Q: What chemical problem does this site on Protein C10, from Coccoidea, pose for a nanobody?

A: It is a largely helical surface where methionines and leucines lie among polar and charged side chains. A binder has to cover the greasy parts without leaving polar groups buried and unpaired. All structures and binding effects discussed here come from computation, not measurement.

Q: These are the sequences, with the nanobody numbered straight along its chain.

Target: MESNHLQTPEYQVSVILLQILEKLKEEPAASKLKSAKVLAGNDSMRIMQYVLPIVMQVQMEVLKINGYEDTRESLMKFTQLVKDLEERDTAIKNLHDVLKSHYLPHVTVYHDKGSSLTLYD

Starting nanobody, the first template: EVQLVESGGGLVQPGGSLRLSCAASGRSIFDLVVGWFRQAPGQEREFVALIIGILFITDYSDSAKGRFTISRDNAKNTVYLQMNSLKPEDTGVYFCAAGDIDDPDTRYWGQGTQVTVSS

Gain, loss or no change from the nanobody swaps Ile57Leu/Asp59Ser?

A: A predicted loss. In CDR2, Ile57 lies against the target's Met48, Leu52 and Tyr103, whereas leucine keeps Tyr103 and turns toward Lys100. Ser59 only grazes target Leu104, where aspartate rested. Either retreat from nonpolar surface could be responsible.

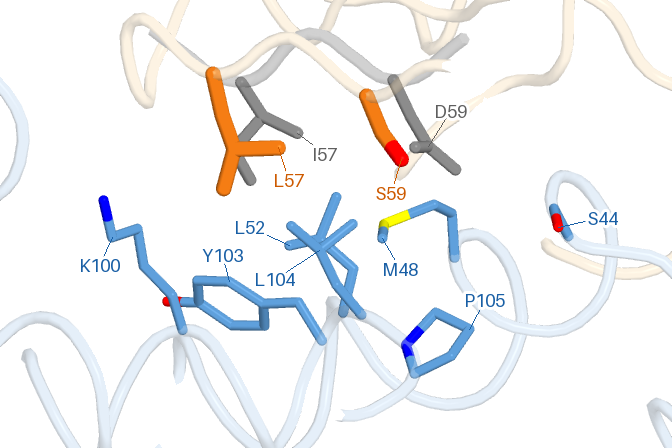
Ile57Leu/Asp59Ser near target Met48, Leu52, Tyr103 and Leu104, with old side chains gray, new ones orange and target residues blue. The close-ups each come from a single predicted structure, whose polar contacts are dashed; a bond that most other predictions lack is treated as absent in the text.

Q: What happens to binding in the Ala97Phe/Pro104Tyr variant?

A: It likely falls sharply. In CDR3, Phe97 still meets target Met45, while Tyr104 keeps target Gln49 but loses Tyr50. The binder's Phe47 and Leu50 also lose their contacts around target Ser44, suggesting that the added bulk pries that region apart.

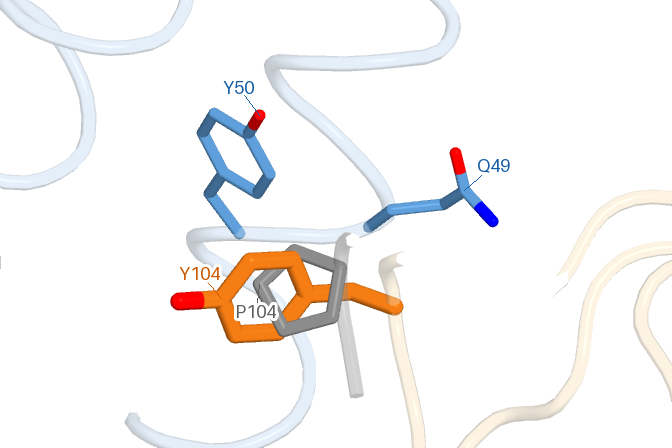
Pro104Tyr beside target Gln49 and Tyr50.

Q: Tag the Ile57Leu/Asp100Gly variant: better, worse or tie.

A: Worse, by prediction. Leu57 again gives up target Met48 and Leu52. Gly100 preserves the backbone hydrogen bond to target Gln49, but binder Asp102 loses its salt bridge to target Arg72.

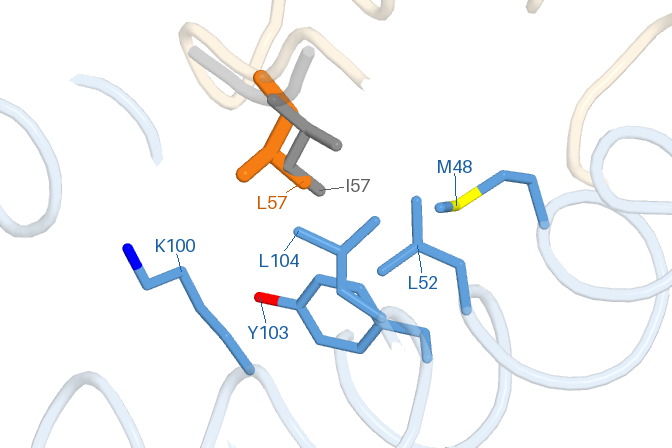
Ile57Leu among target Met48, Leu52, Lys100 and Tyr103.

Q: Can Ile57Val/Asp102Gln be regarded as beneficial for engaging the target?

A: No, it is predicted to be detrimental. The shorter valine trades isoleucine's hydrophobic partners for target Lys100, and neutral Gln102 cannot form the salt bridge to target Arg72. Both plausibly contribute.

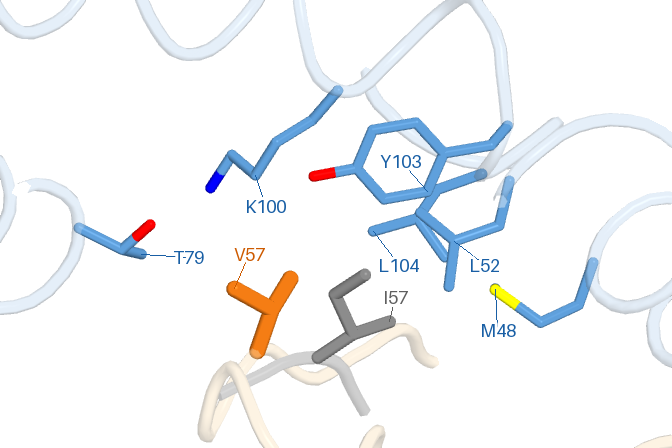
Ile57Val near target Met48, Leu52, Lys100 and Tyr103.

Q: Gain, loss or no change from Phe56Trp/Thr106Asp?

A: Essentially no predicted change, so the template stays. Tryptophan covers the same target residues as phenylalanine: Met76, Thr79, Gln80 and Lys83. Asp106 loses the backbone hydrogen bond to target Gln49, with no evident net cost.

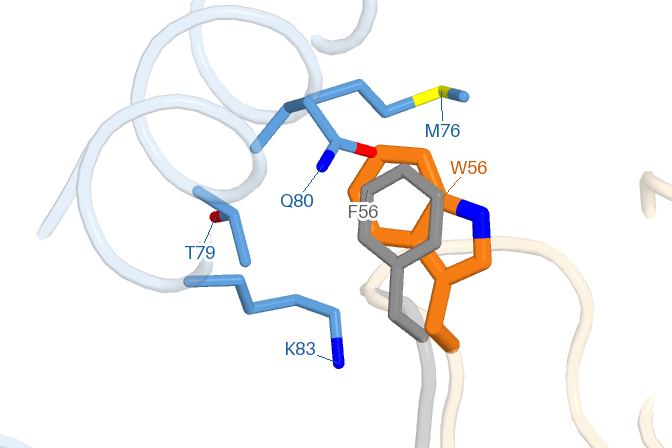
Phe56Trp against target Met76, Thr79, Gln80 and Lys83.

Q: What happens to binding with Leu50Arg/Asp59Gly?

A: It likely goes down. Arg50 stays on target Met48 but leaves Ser44, Gly59 lets go of target Leu104, and the nanobody shifts position. A charge beside methionine may be a poor substitute for leucine.

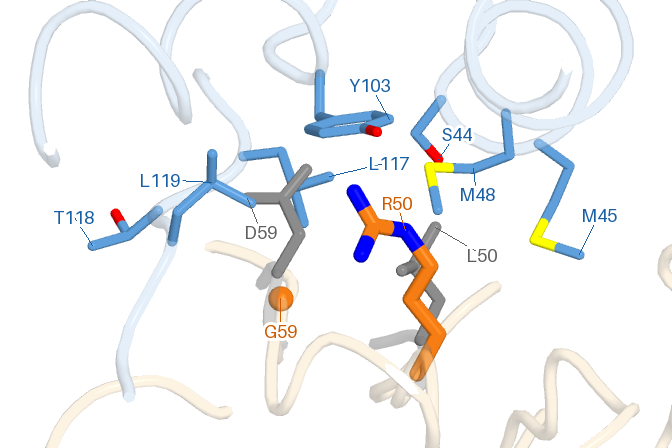
Leu50Arg/Asp59Gly with target Ser44, Met45, Met48 and Tyr103.

Q: Is Gly53Val/Ile54Leu better, worse or a tie?

A: Better in the model, and it becomes the template. In CDR2, Ile54 meets only target Arg72, while leucine, branching farther from the backbone, also reaches Met56 and Met76. Position 53 has no lasting target contact either way, so any effect of valine is probably indirect.

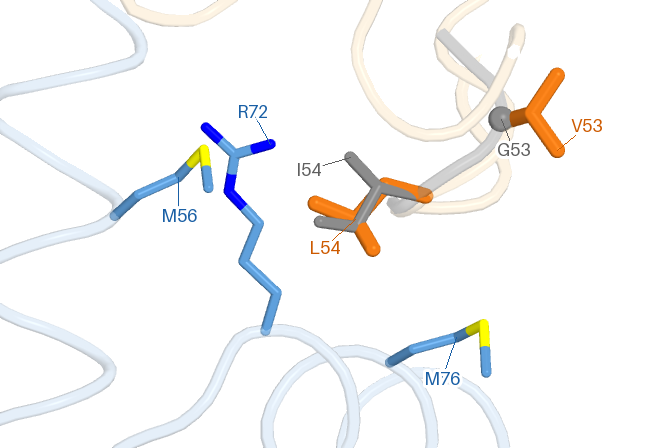
Gly53Val/Ile54Leu near target Met56, Arg72 and Met76.

Q: Does Leu54Ile/Leu55Lys help engage the target?

A: No, it is expected to hurt. Ile54 loses target Met56. Lys55 gains a hydrogen bond to target Gln59 but abandons Leu75 and brings a charge beside Leu52 and Met56, probably an unfavorable exchange.

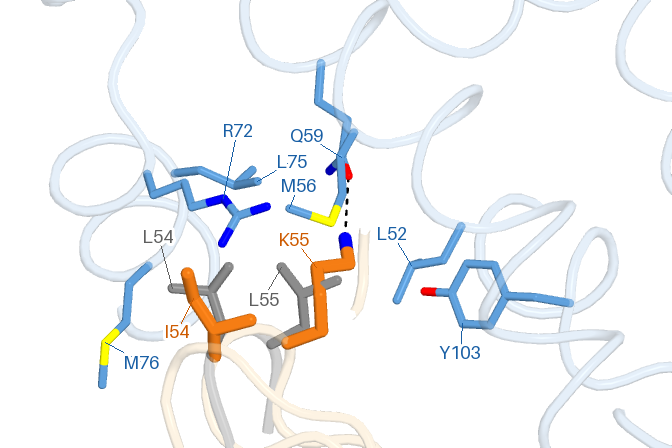
Leu54Ile/Leu55Lys near target Leu52, Met56, Gln59 and Leu75.

Q: Gain, loss or no change from Pro104Met/Arg107Leu?

A: A computed loss. Met104 trades target Tyr50 for Met45 and Met48. Leu107 stays on target Met45 but forfeits arginine's salt bridge to Asp43, offering no polar bond in return. Binder Thr106 also loses its hydrogen bond to target Gln49.

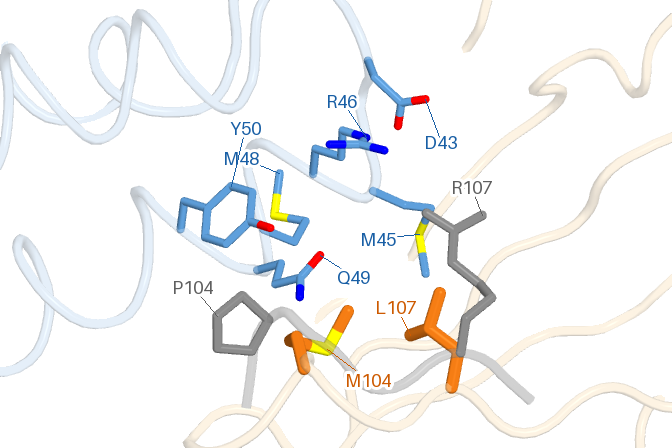
Pro104Met/Arg107Leu near target Asp43, Met45, Met48, Gln49 and Tyr50.

Q: What happens to binding with Gly99Leu/Pro104Leu?

A: It likely stays put, and so does the template. Leu99 settles against target Met45 and Met48 where glycine offered little, and the binder's Leu104 exchanges target Tyr50 for Pro53. Lost contacts, including binder Ala97 with target Met45, may cancel the additions.

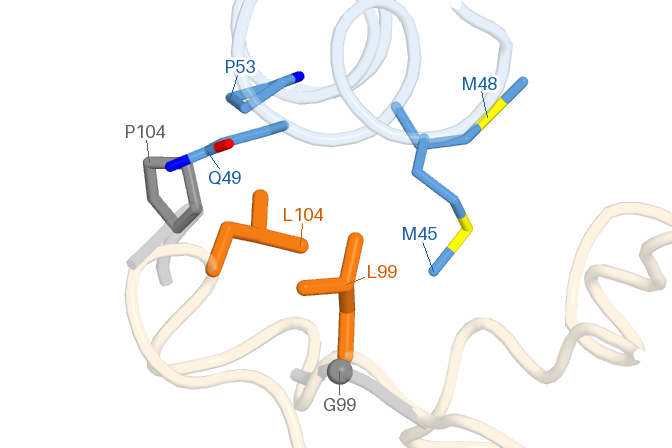
Gly99Leu/Pro104Leu near target Met45, Met48, Gln49 and Pro53, with the old binder laid onto the new pose.

Q: How would you tag Asp59Ser/Pro104Tyr?

A: Predicted worse. Tyr104 keeps target Gln49 and Tyr50 and adds Pro53. In this template, though, Asp59 hydrogen-bonds to target His106. Serine loses that bond and hardly reaches target Leu104, making it the likelier cause.

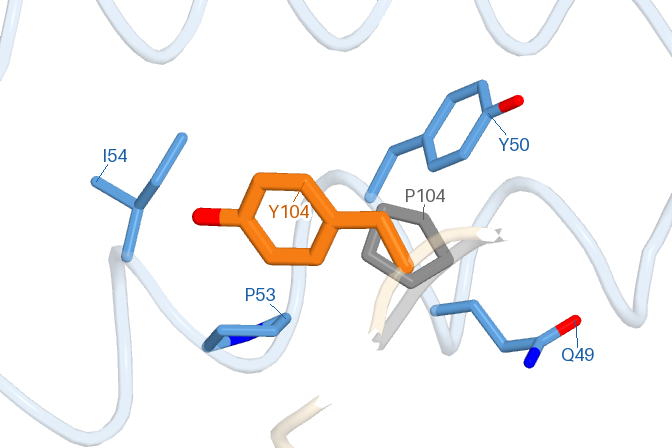
Pro104Tyr beside target Gln49, Tyr50 and Pro53.

Q: Can Phe56Tyr/Ala97His be considered beneficial?

A: No, it is predicted to be strongly detrimental. Tyr56 keeps the ring's contacts and adds a hydrogen bond to target Gln80, but His97 scarcely meets target Met45 and the nanobody shifts. Binder Phe47 and Leu50 lose the same contacts as with Phe97, suggesting that position 97 has no room for a ring.

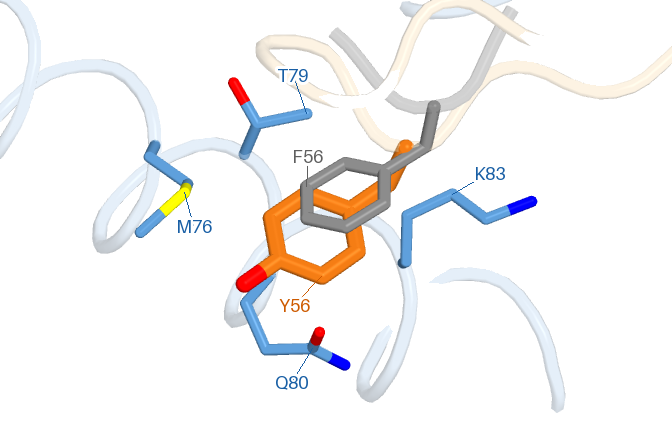
Phe56Tyr against target Met76, Thr79, Gln80 and Lys83.

Q: Gain, loss or no change from Phe56Pro/Gly99Val?

A: A predicted gain, and both swaps enter the template. Pro56 gives up the aromatic contacts and makes a backbone hydrogen bond to target Lys83, while binder Ile57 gains target Thr79. Val99 nestles against target Met45 and Gln49, which glycine only brushed. A stiffer CDR2 and a filled gap could each help.

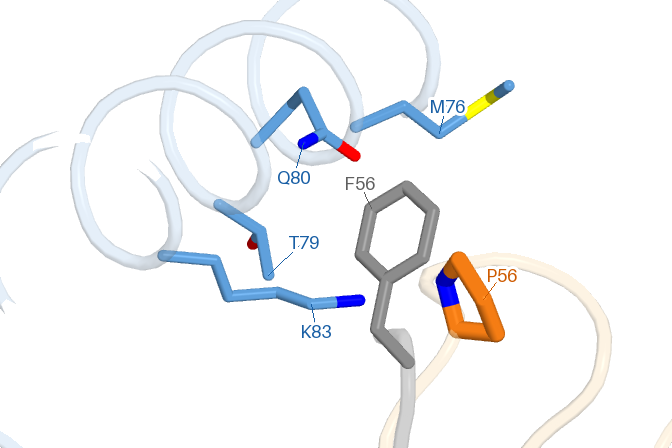
Phe56Pro near target Met76, Thr79, Gln80 and Lys83.

Q: What happens to binding with Phe30Gly/Ala98Ile?

A: It likely holds steady, and neither swap is kept. Removing the CDR1 ring ends its contact with target Met76, and Ile98, like alanine, only skims target Met45. Both positions seem peripheral.

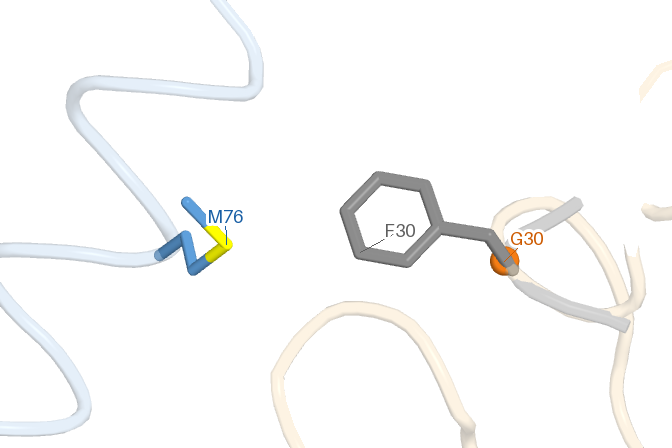
Phe30Gly beside target Met76.

Q: Tag Leu54Met/Arg107Thr: better, worse or tie.

A: Better, as computed, so this is the new template. Met54 meets target Arg72 and Met76, as leucine does by this stage. Arg107 pairs with target Asp43 but also lies close to the positive Arg46. Threonine sheds both interactions, rests on target Met45 and hydrogen-bonds to Gln49, which may suit this mixed patch better.

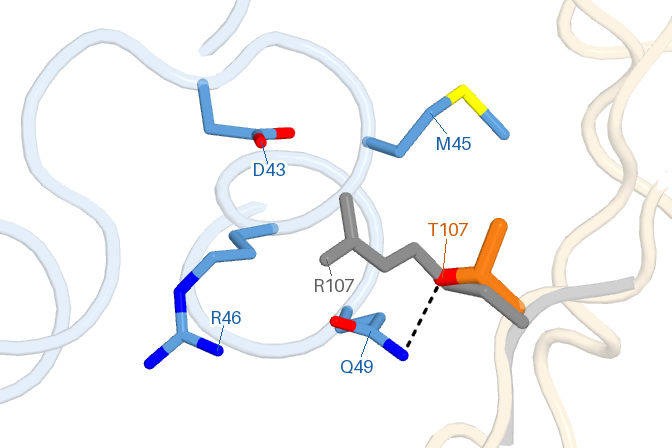
Arg107Thr near target Asp43, Met45, Arg46 and Gln49.

Q: Is Val33Pro/Thr107Ala beneficial for engagement?

A: No, the predictions make it highly detrimental. In CDR1, Pro33 largely withdraws from target Met48, which valine covered. Ala107 lacks the hydroxyl for target Gln49 and hardly reaches Met45. Binder Asp59 also loses its bonds to target His106, so the disturbance appears to spread.

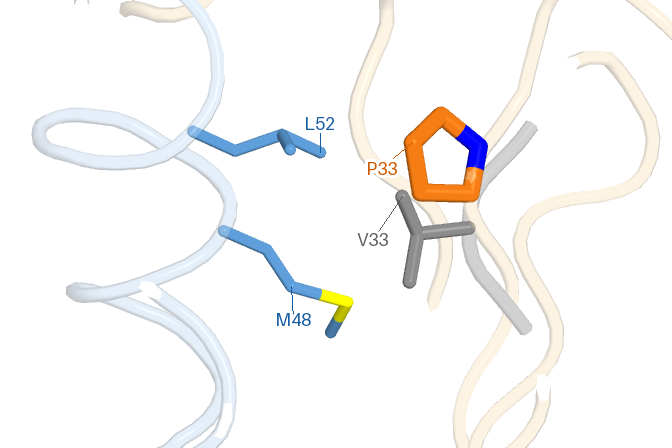
Val33Pro near target Met48 and Leu52.

Q: Gain, loss or no change from Ile52Ala/Pro56Gly?

A: A large predicted loss. Ile52 spans target Met48, Leu52 and Tyr103, and alanine probably leaves a hollow there. Gly56 retains the backbone bond to target Lys83, though it may loosen the loop.

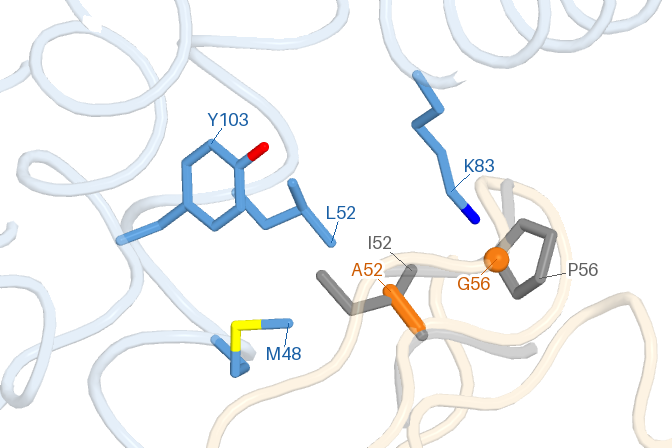
Ile52Ala/Pro56Gly near target Met48, Leu52, Lys83 and Tyr103.

Q: What happens to binding with Leu50Asp/Ile57Phe?

A: It likely drops steeply. Asp50 hydrogen-bonds to target Ser44 but puts a charge against Met48, where leucine was. Phe57 extends beyond target Thr79 and Lys100 to Lys83, His96 and Leu104. The cost of burying a carboxylate, or crowding by the ring, may outweigh those additions.

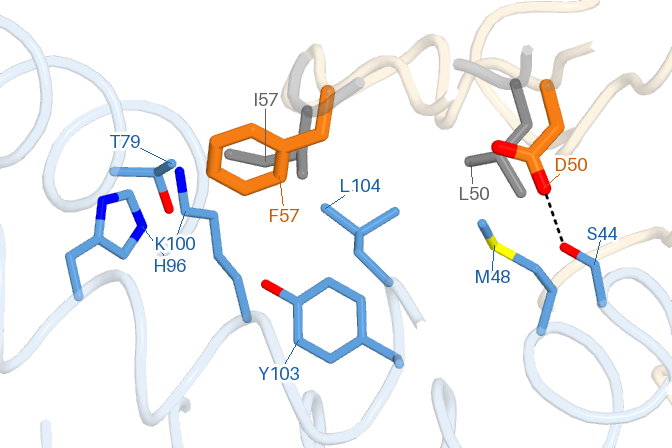
Leu50Asp/Ile57Phe near target Ser44, Met48, Thr79, His96 and Lys100.

Q: Better, worse or tie for Asp59Val/Ile101Lys?

A: Far worse, by prediction. Val59 touches target Leu104 and Val107 but loses aspartate's hydrogen bonds to His106, and framework Lys65 loses its bond there too. Lys101 stays on target Met56, like isoleucine, but probably suffers repulsion from Arg72.

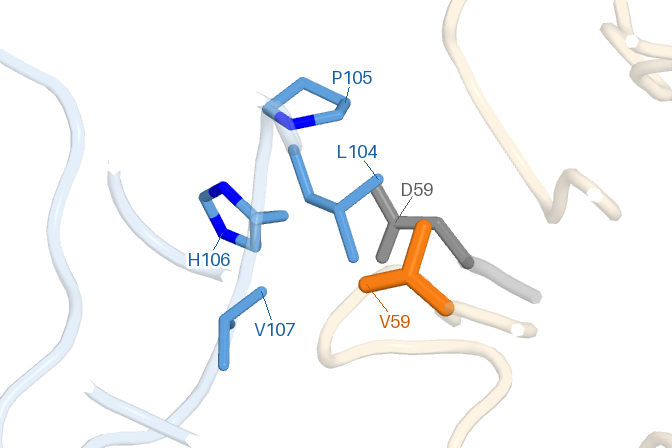
Asp59Val beside target Leu104, Pro105, His106 and Val107.

Q: Which design comes out best overall?

A: The template carrying Gly53Val/Ile54Met/Phe56Pro/Gly99Val/Arg107Thr. It is predicted to bind far better than the start, with a confidently modelled interface.

Its sequence: EVQLVESGGGLVQPGGSLRLSCAASGRSIFDLVVGWFRQAPGQEREFVALIIVMLPITDYSDSAKGRFTISRDNAKNTVYLQMNSLKPEDTGVYFCAAVDIDDPDTTYWGQGTQVTVSS

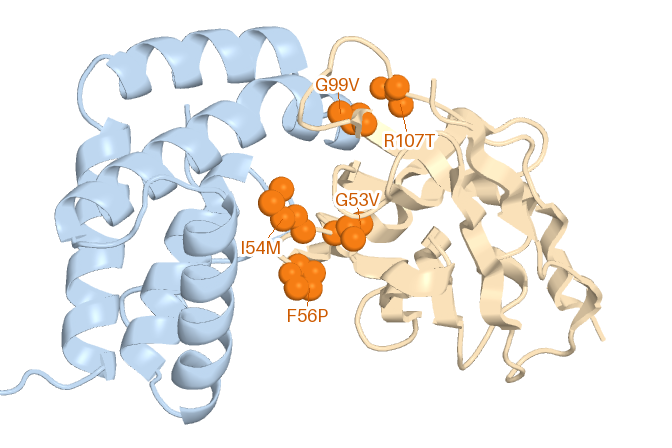
The whole final complex, with the target pale blue, the binder pale orange and side chains that differ from the start as orange spheres.

Q: What does this target want from a binder?

A: The swaps come in pairs, so individual preferences are inferences. The predictions favor nonpolar cover for target Met45, Met48 and Leu52, supplied by binder Val33, Phe37, Leu50, Ile52, Val99 and a small Ala97. They also favor leucine or methionine at binder position 54, facing target Arg72 and Met76, followed by Leu55, Pro56 and Ile57.

Around that core, they favor well-placed polar partners: binder Asp59 and Lys65 for target His106, Asp102 for target Arg72, and Thr107 for target Gln49. They disfavor rings at binder position 97, charges at 50, 55 or 101, shrinking Ile52, and replacing Ile57 or Asp59. Extra contacts alone are not enough, particularly when they come with crowding or a misplaced charge.